Recognition of a hemin transporter ATPase by a minibinder

The surface that the binder covers is made of helices, neighbouring loops and a little strand, and it mixes hydrophobic side chains with exposed backbone and several arginines. It belongs to the ATPase component of an ABC-type hemin transport system from Actinomycetes.

The target sequence is: MTPPNNQTVLSARDVDVVLGGRTIIAGMNVEFRPGEMTALVGPNGAGKSTLFSVLSGDQPATSGEVTLDGRDVRSYKAKELATRRAVLPQDHIVRFSYAVEEVVELARLAHTTSPDEDKVIINDALTAAEMVAFRRRDVQTLSGGEMARVAFARVLAQTTPVVFLDEPTAALDLRHQELVMGQARALRDAGATVIVVVHDLNLAAAYADRIVMMAAGRLVADGRPDDVLTSQRVSEVYRQAVIVTKHPTRGTCLVLPTDAA

The starting binder, 78 residues long, is: MTEEDVRILRIIAKRLSEQPVSETEEVVERLLEEFGLMTAELREEFLRAANIYSFGGFPASYVNGFIRLAKAMEKLSQ

The binder's third helix lies across target R95, F96, Y98, L106 and L109. The following loop and the start of the fourth helix cover target A78, L81, A82 and D58, while the start of the second helix pairs with the backbone of target R74 and Y76. All structures and binding effects here are computed, not measured.

1. G56S/A60D, placed in the starting design, shifts predicted binding unfavorably. Binder G56 only grazes a cluster of target residues that includes L106 and A107; serine hydrogen-bonds to the L106 backbone and meets target L109, which binder F58 loses. Aspartate at 60 keeps the backbone bond to target D58 but brings two negative charges together. Crowding, repulsion or both may be responsible, and neither edit is kept.

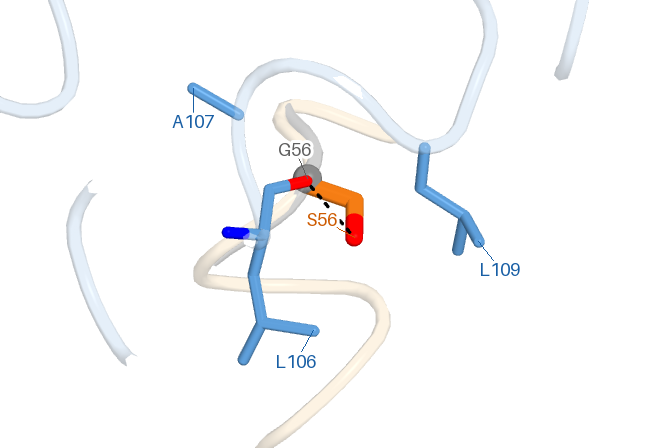
G56S beside target L106, A107 and L109, with the old side chain in gray, the new in orange and target residues in blue. Dashes in these pictures mark polar contacts in a single prediction; the description keeps to bonds found in a majority of the models.

2. With P20M, predicted binding persists about unchanged. The loop proline rests on target S75, whereas methionine finds no lasting partner, and binder V21 and S22 lose their backbone bonds to target R74. This edge of the interface appears forgiving. Proline stays.

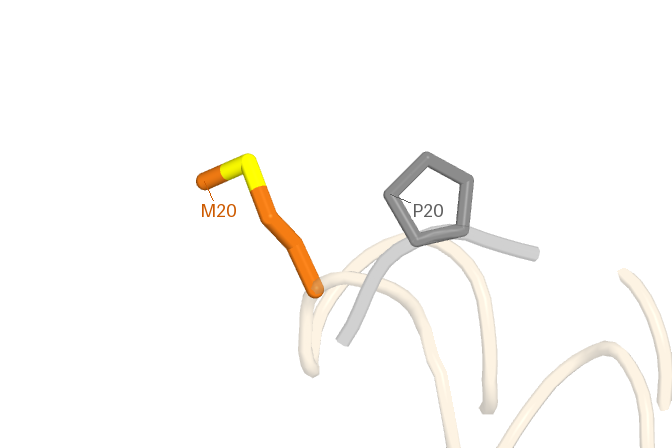
P20M, with the old binder laid onto the new pose and no target residue near enough to draw.

3. The modelled interaction between the target and the Y53L mutant is essentially unaffected. Tyrosine, on the third helix, leans against target L109, which leucine hardly reaches. That contact seems to contribute little, and the edit is set aside.

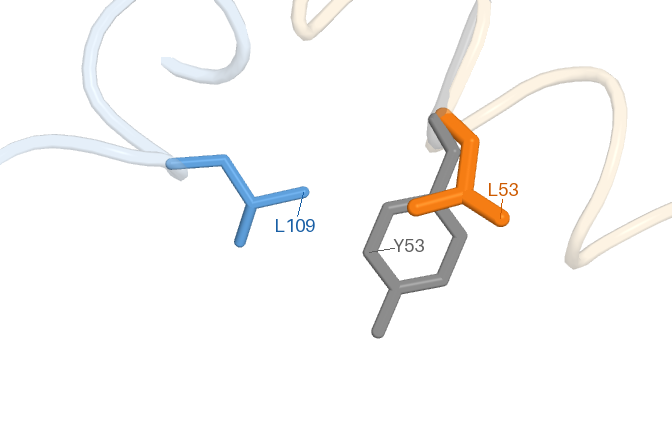
Y53L beside target L109.

4. The G56N mutant is set against the starting design, and its predicted binding is far inferior. No reliable bound structure emerges, so its contacts cannot be read. Glycine ends the third helix close to target A82, L106, A107, R154 and Q158, and the result with serine is also consistent with there being little room for a side chain. Glycine is retained.

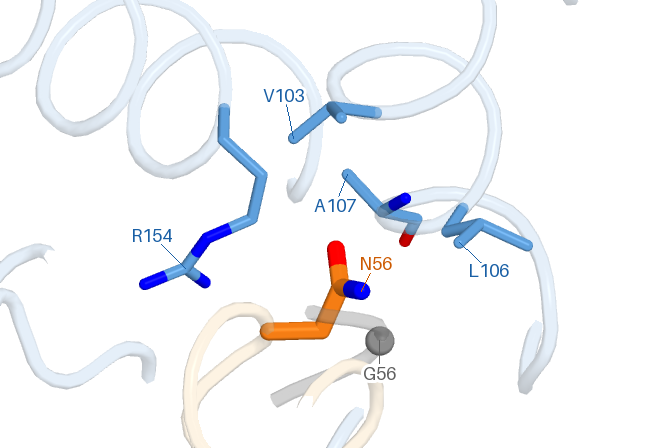
G56N with target V103, L106, A107 and R154.

5. R48L/F58Y leaves predicted binding about where it was. Leucine lies against target F96 as the arginine did, and tyrosine covers the same patch as the loop phenylalanine: target A78, K79, A82, L109 and A110. Each apparently offers an equivalent nonpolar surface, and neither is carried forward.

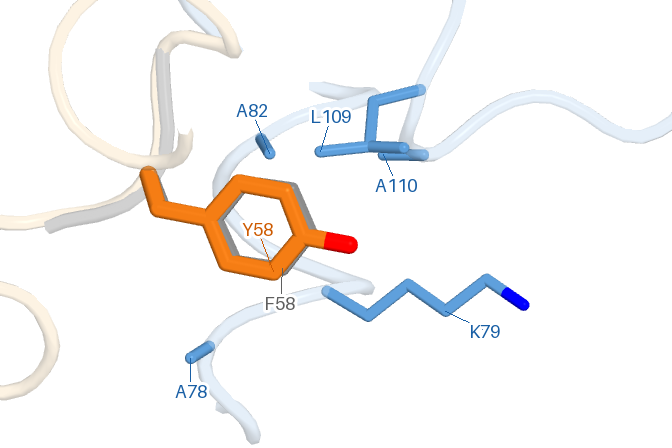
F58Y with target A78, K79, A82, L109 and A110.

6. With N51E, predicted binding improves. Asparagine, on the third helix, already hydrogen-bonds to the backbone of target R95 and F96. Glutamate keeps those bonds, adds one to target Y98 and reaches target V94. A carboxylate is a strong acceptor for backbone NH groups, which may explain why it suits this loop, even though binder R43 now lies near the similarly charged target R95. This mutant becomes the best design so far.

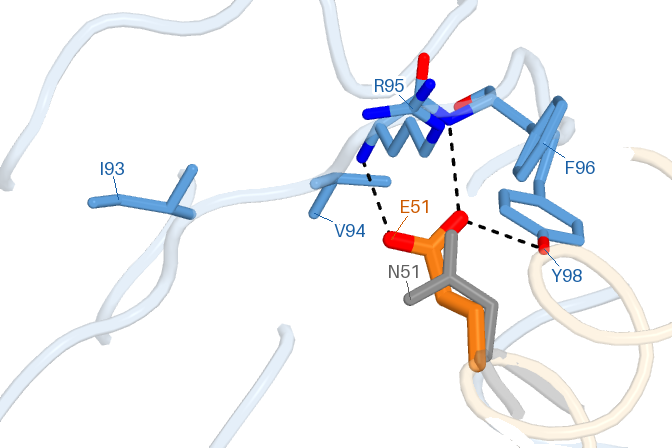
N51E with target I93, V94, R95, F96 and Y98.

7. The computed interaction benefits greatly from Q19A/M73S. Alanine, like the loop glutamine before it, only brushes target Y76, K77 and A78, and position 73 on the fourth helix has no stable target contact in either form. Binder E51 even loses its packing against target F96. The contacts do not explain the gain, and neither edit can be credited alone. Both are carried forward.

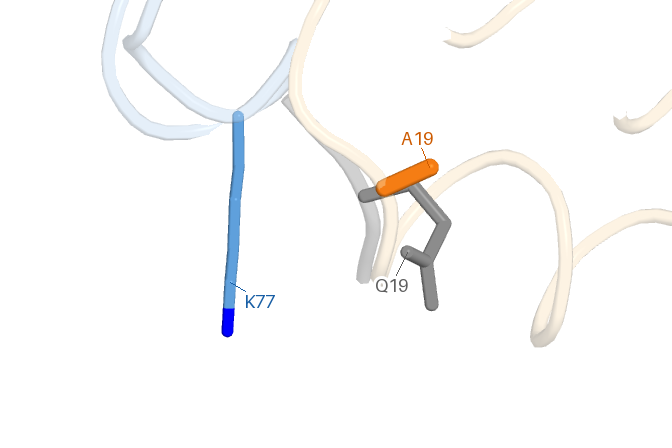
Q19A beside target K77.

8. Set against the best design so far, F55L/A60S is indistinguishable in predicted binding. On the third helix, leucine retains target Y98, L106 and R154 but gives up V94 and V103. Serine adds a hydrogen bond to the backbone of target D58. The effects may cancel or may both be small, and the pair is not adopted.

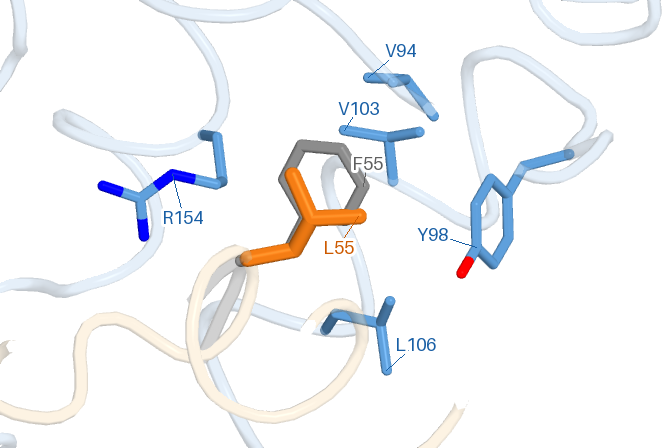
F55L with target V94, Y98, V103, L106 and R154.

9. P59R shifts predicted binding unfavorably. The loop proline sits on target A78 and L81. Arginine leaves them and forms a salt bridge with target D58, but it also approaches the positive target R85, and binder A60 loses its backbone bond to D58. The new ion pair apparently cannot repay these costs, so proline stays.

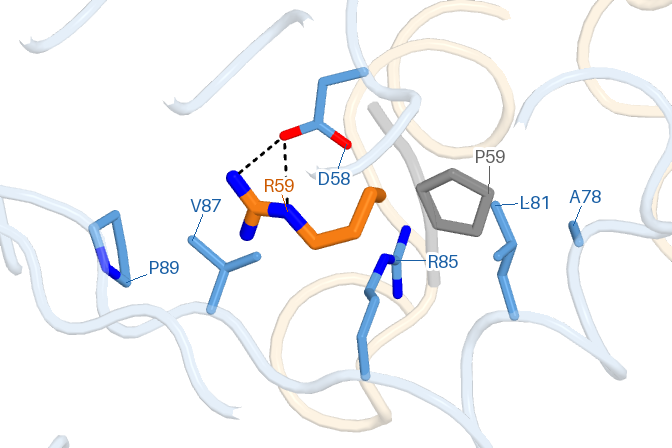
P59R with target D58, A78, L81, R85, V87 and P89.

10. With R48L alone, predicted binding remains much the same. Either side chain reaches from the third helix to the ring of target F96, suggesting that the hydrocarbon part of arginine makes this contact and its charge is dispensable. Arginine is retained.

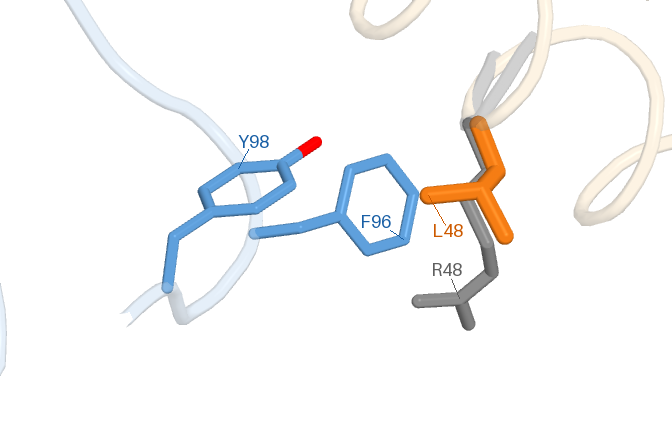
R48L beside target F96 and Y98.

11. The modelled interaction between the target and the P59V mutant suffers. Valine preserves the contacts with target A78 and L81 and adds target D58, so lost contacts are not the explanation. Since two very different replacements both fall short, proline may serve by holding the binder's loop in shape. The edit is dropped.

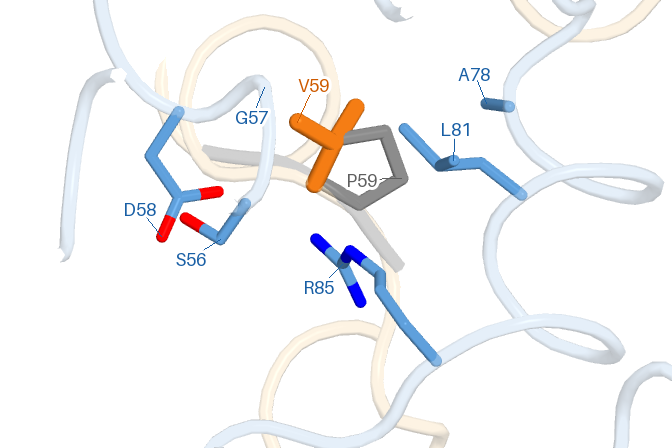
P59V with target S56, G57, D58, A78, L81 and R85.

12. The E51D mutant is comparable in predicted binding to the best design so far. The shorter aspartate loses target V94, but keeps the hydrogen bonds to target Y98 and the R95 and F96 backbone, and forms a salt bridge with R95. The carboxylate seems to matter more than the length of its stem. Glutamate stays.

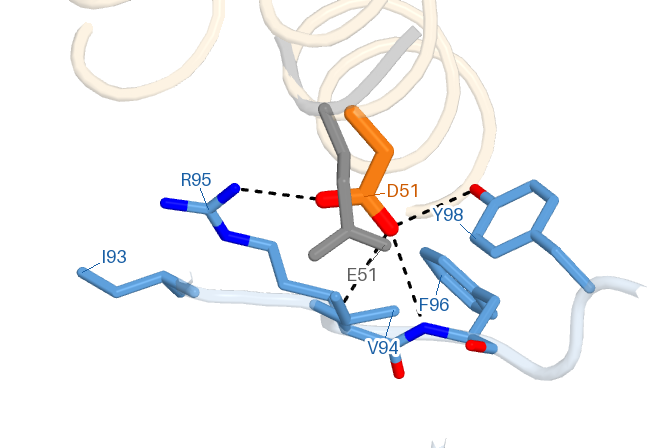
E51D with target I93, V94, R95, F96 and Y98.

13. F55W leaves computed binding about where it was. Tryptophan trades target V94 and Y98 for A151, while retaining V103, L106 and the backbone bond to R154. Binder E51 loses its hydrogen bond to target Y98, so that bond may be dispensable or compensated here. The edit is not kept.

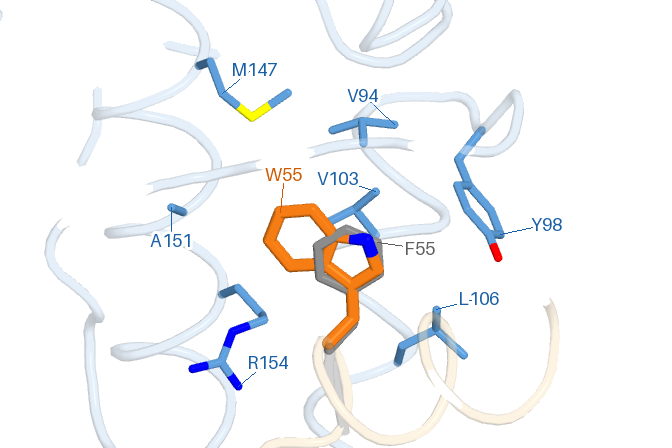
F55W with target V94, Y98, V103, L106, M147, A151 and R154.

14. With Y62T, predicted binding improves on the best design so far. Tyrosine, on the fourth helix, presses against target A78, which threonine scarcely meets. Binder S17 now makes backbone-to-backbone hydrogen bonds with target A78 and K79, as binder A19 does with A78, although binder P20 leaves target S75. Removing the bulky ring plausibly lets the two main chains approach each other. The edit is carried forward.

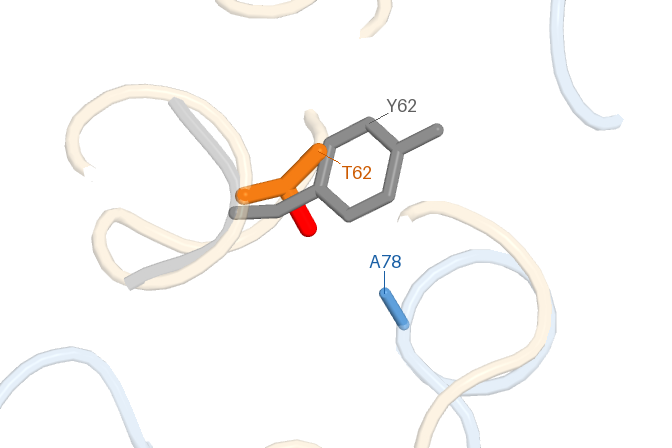
Y62T beside target A78.

15. The predicted interaction suffers with F55W/G57Q. The backbone of the binder's loop glycine bonds to target R85 and Q158; glutamine loses the Q158 bond, despite gaining one to the backbone of target V87. Tryptophan sits much as before, now also touching target M147. Because F55W alone is neutral in the design lacking Y62T, suspicion falls on G57Q, which may restrict a turn that favors glycine. Both edits are dropped.

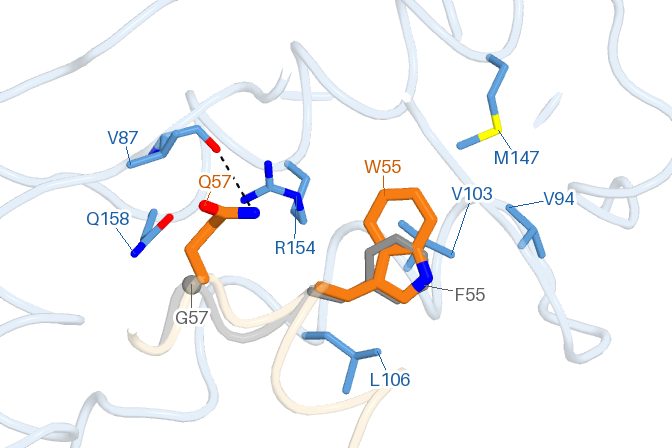
F55W/G57Q with target V87, V94, V103, L106, M147, R154 and Q158.

16. F55L alone, set against the best design so far, is indistinguishable in modelled binding. Leucine again lets go of target V94 and V103 while holding Y98, L106 and R154. All the side chains tried here share packing against target L106 and R154 and a backbone bond to the latter, which may be sufficient. Phenylalanine stays.

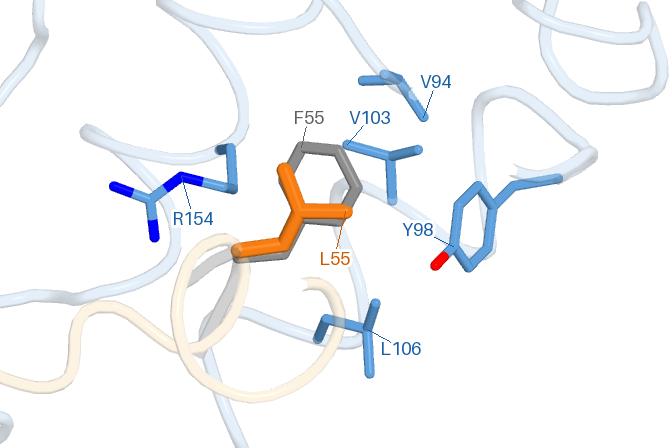
F55L with target V94, Y98, V103, L106 and R154.

17. L16Y shifts predicted binding unfavorably. Both side chains, on the first helix, only skim target A78, and binder P20 regains target S75. These contacts do not account for the loss, though the larger ring might disturb the binder's own packing. Leucine is retained.

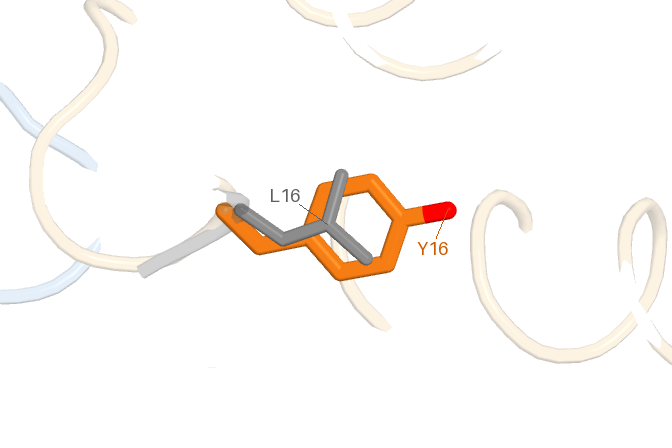
L16Y, with no target residue near enough to draw.

The best design overall carries Q19A/N51E/Y62T/M73S and is predicted to bind far better than the start, with a confidently modelled interface. Its sequence is: MTEEDVRILRIIAKRLSEAPVSETEEVVERLLEEFGLMTAELREEFLRAAEIYSFGGFPASTVNGFIRLAKASEKLSQ

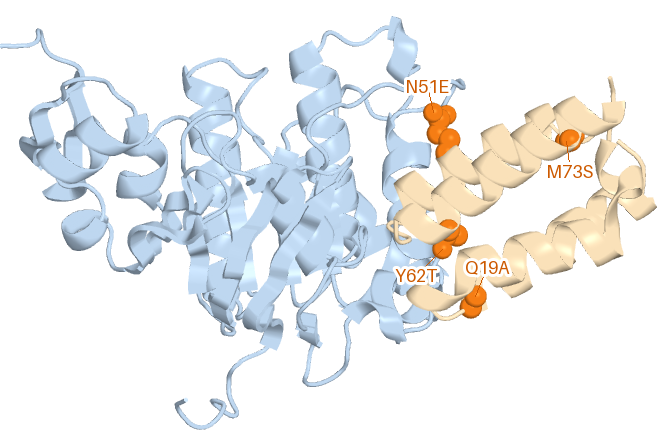
The final complex, with the target pale blue, the binder pale orange and side chains that differ from the start as orange spheres.

Against this target, the predictions favor a carboxylate at binder position 51, either glutamate or aspartate, facing the backbone of target R95 and F96. They favor threonine over tyrosine at 62, along with main-chain pairing at target A78 and K79, and they strongly favor A19 and S73 taken together, for reasons the contacts do not reveal. The binder's nonpolar contacts allow some latitude: position 55 accepts phenylalanine, leucine or tryptophan, 58 phenylalanine or tyrosine, 53 tyrosine or leucine, and 48 arginine or leucine.

The turn out of the binder's third helix is less accommodating, and the predictions favor glycine at 56, proline at 59 and probably glycine at 57. They argue against tyrosine at 16 and, more tentatively, against placing an acid beside target D58 or an arginine beside target R85.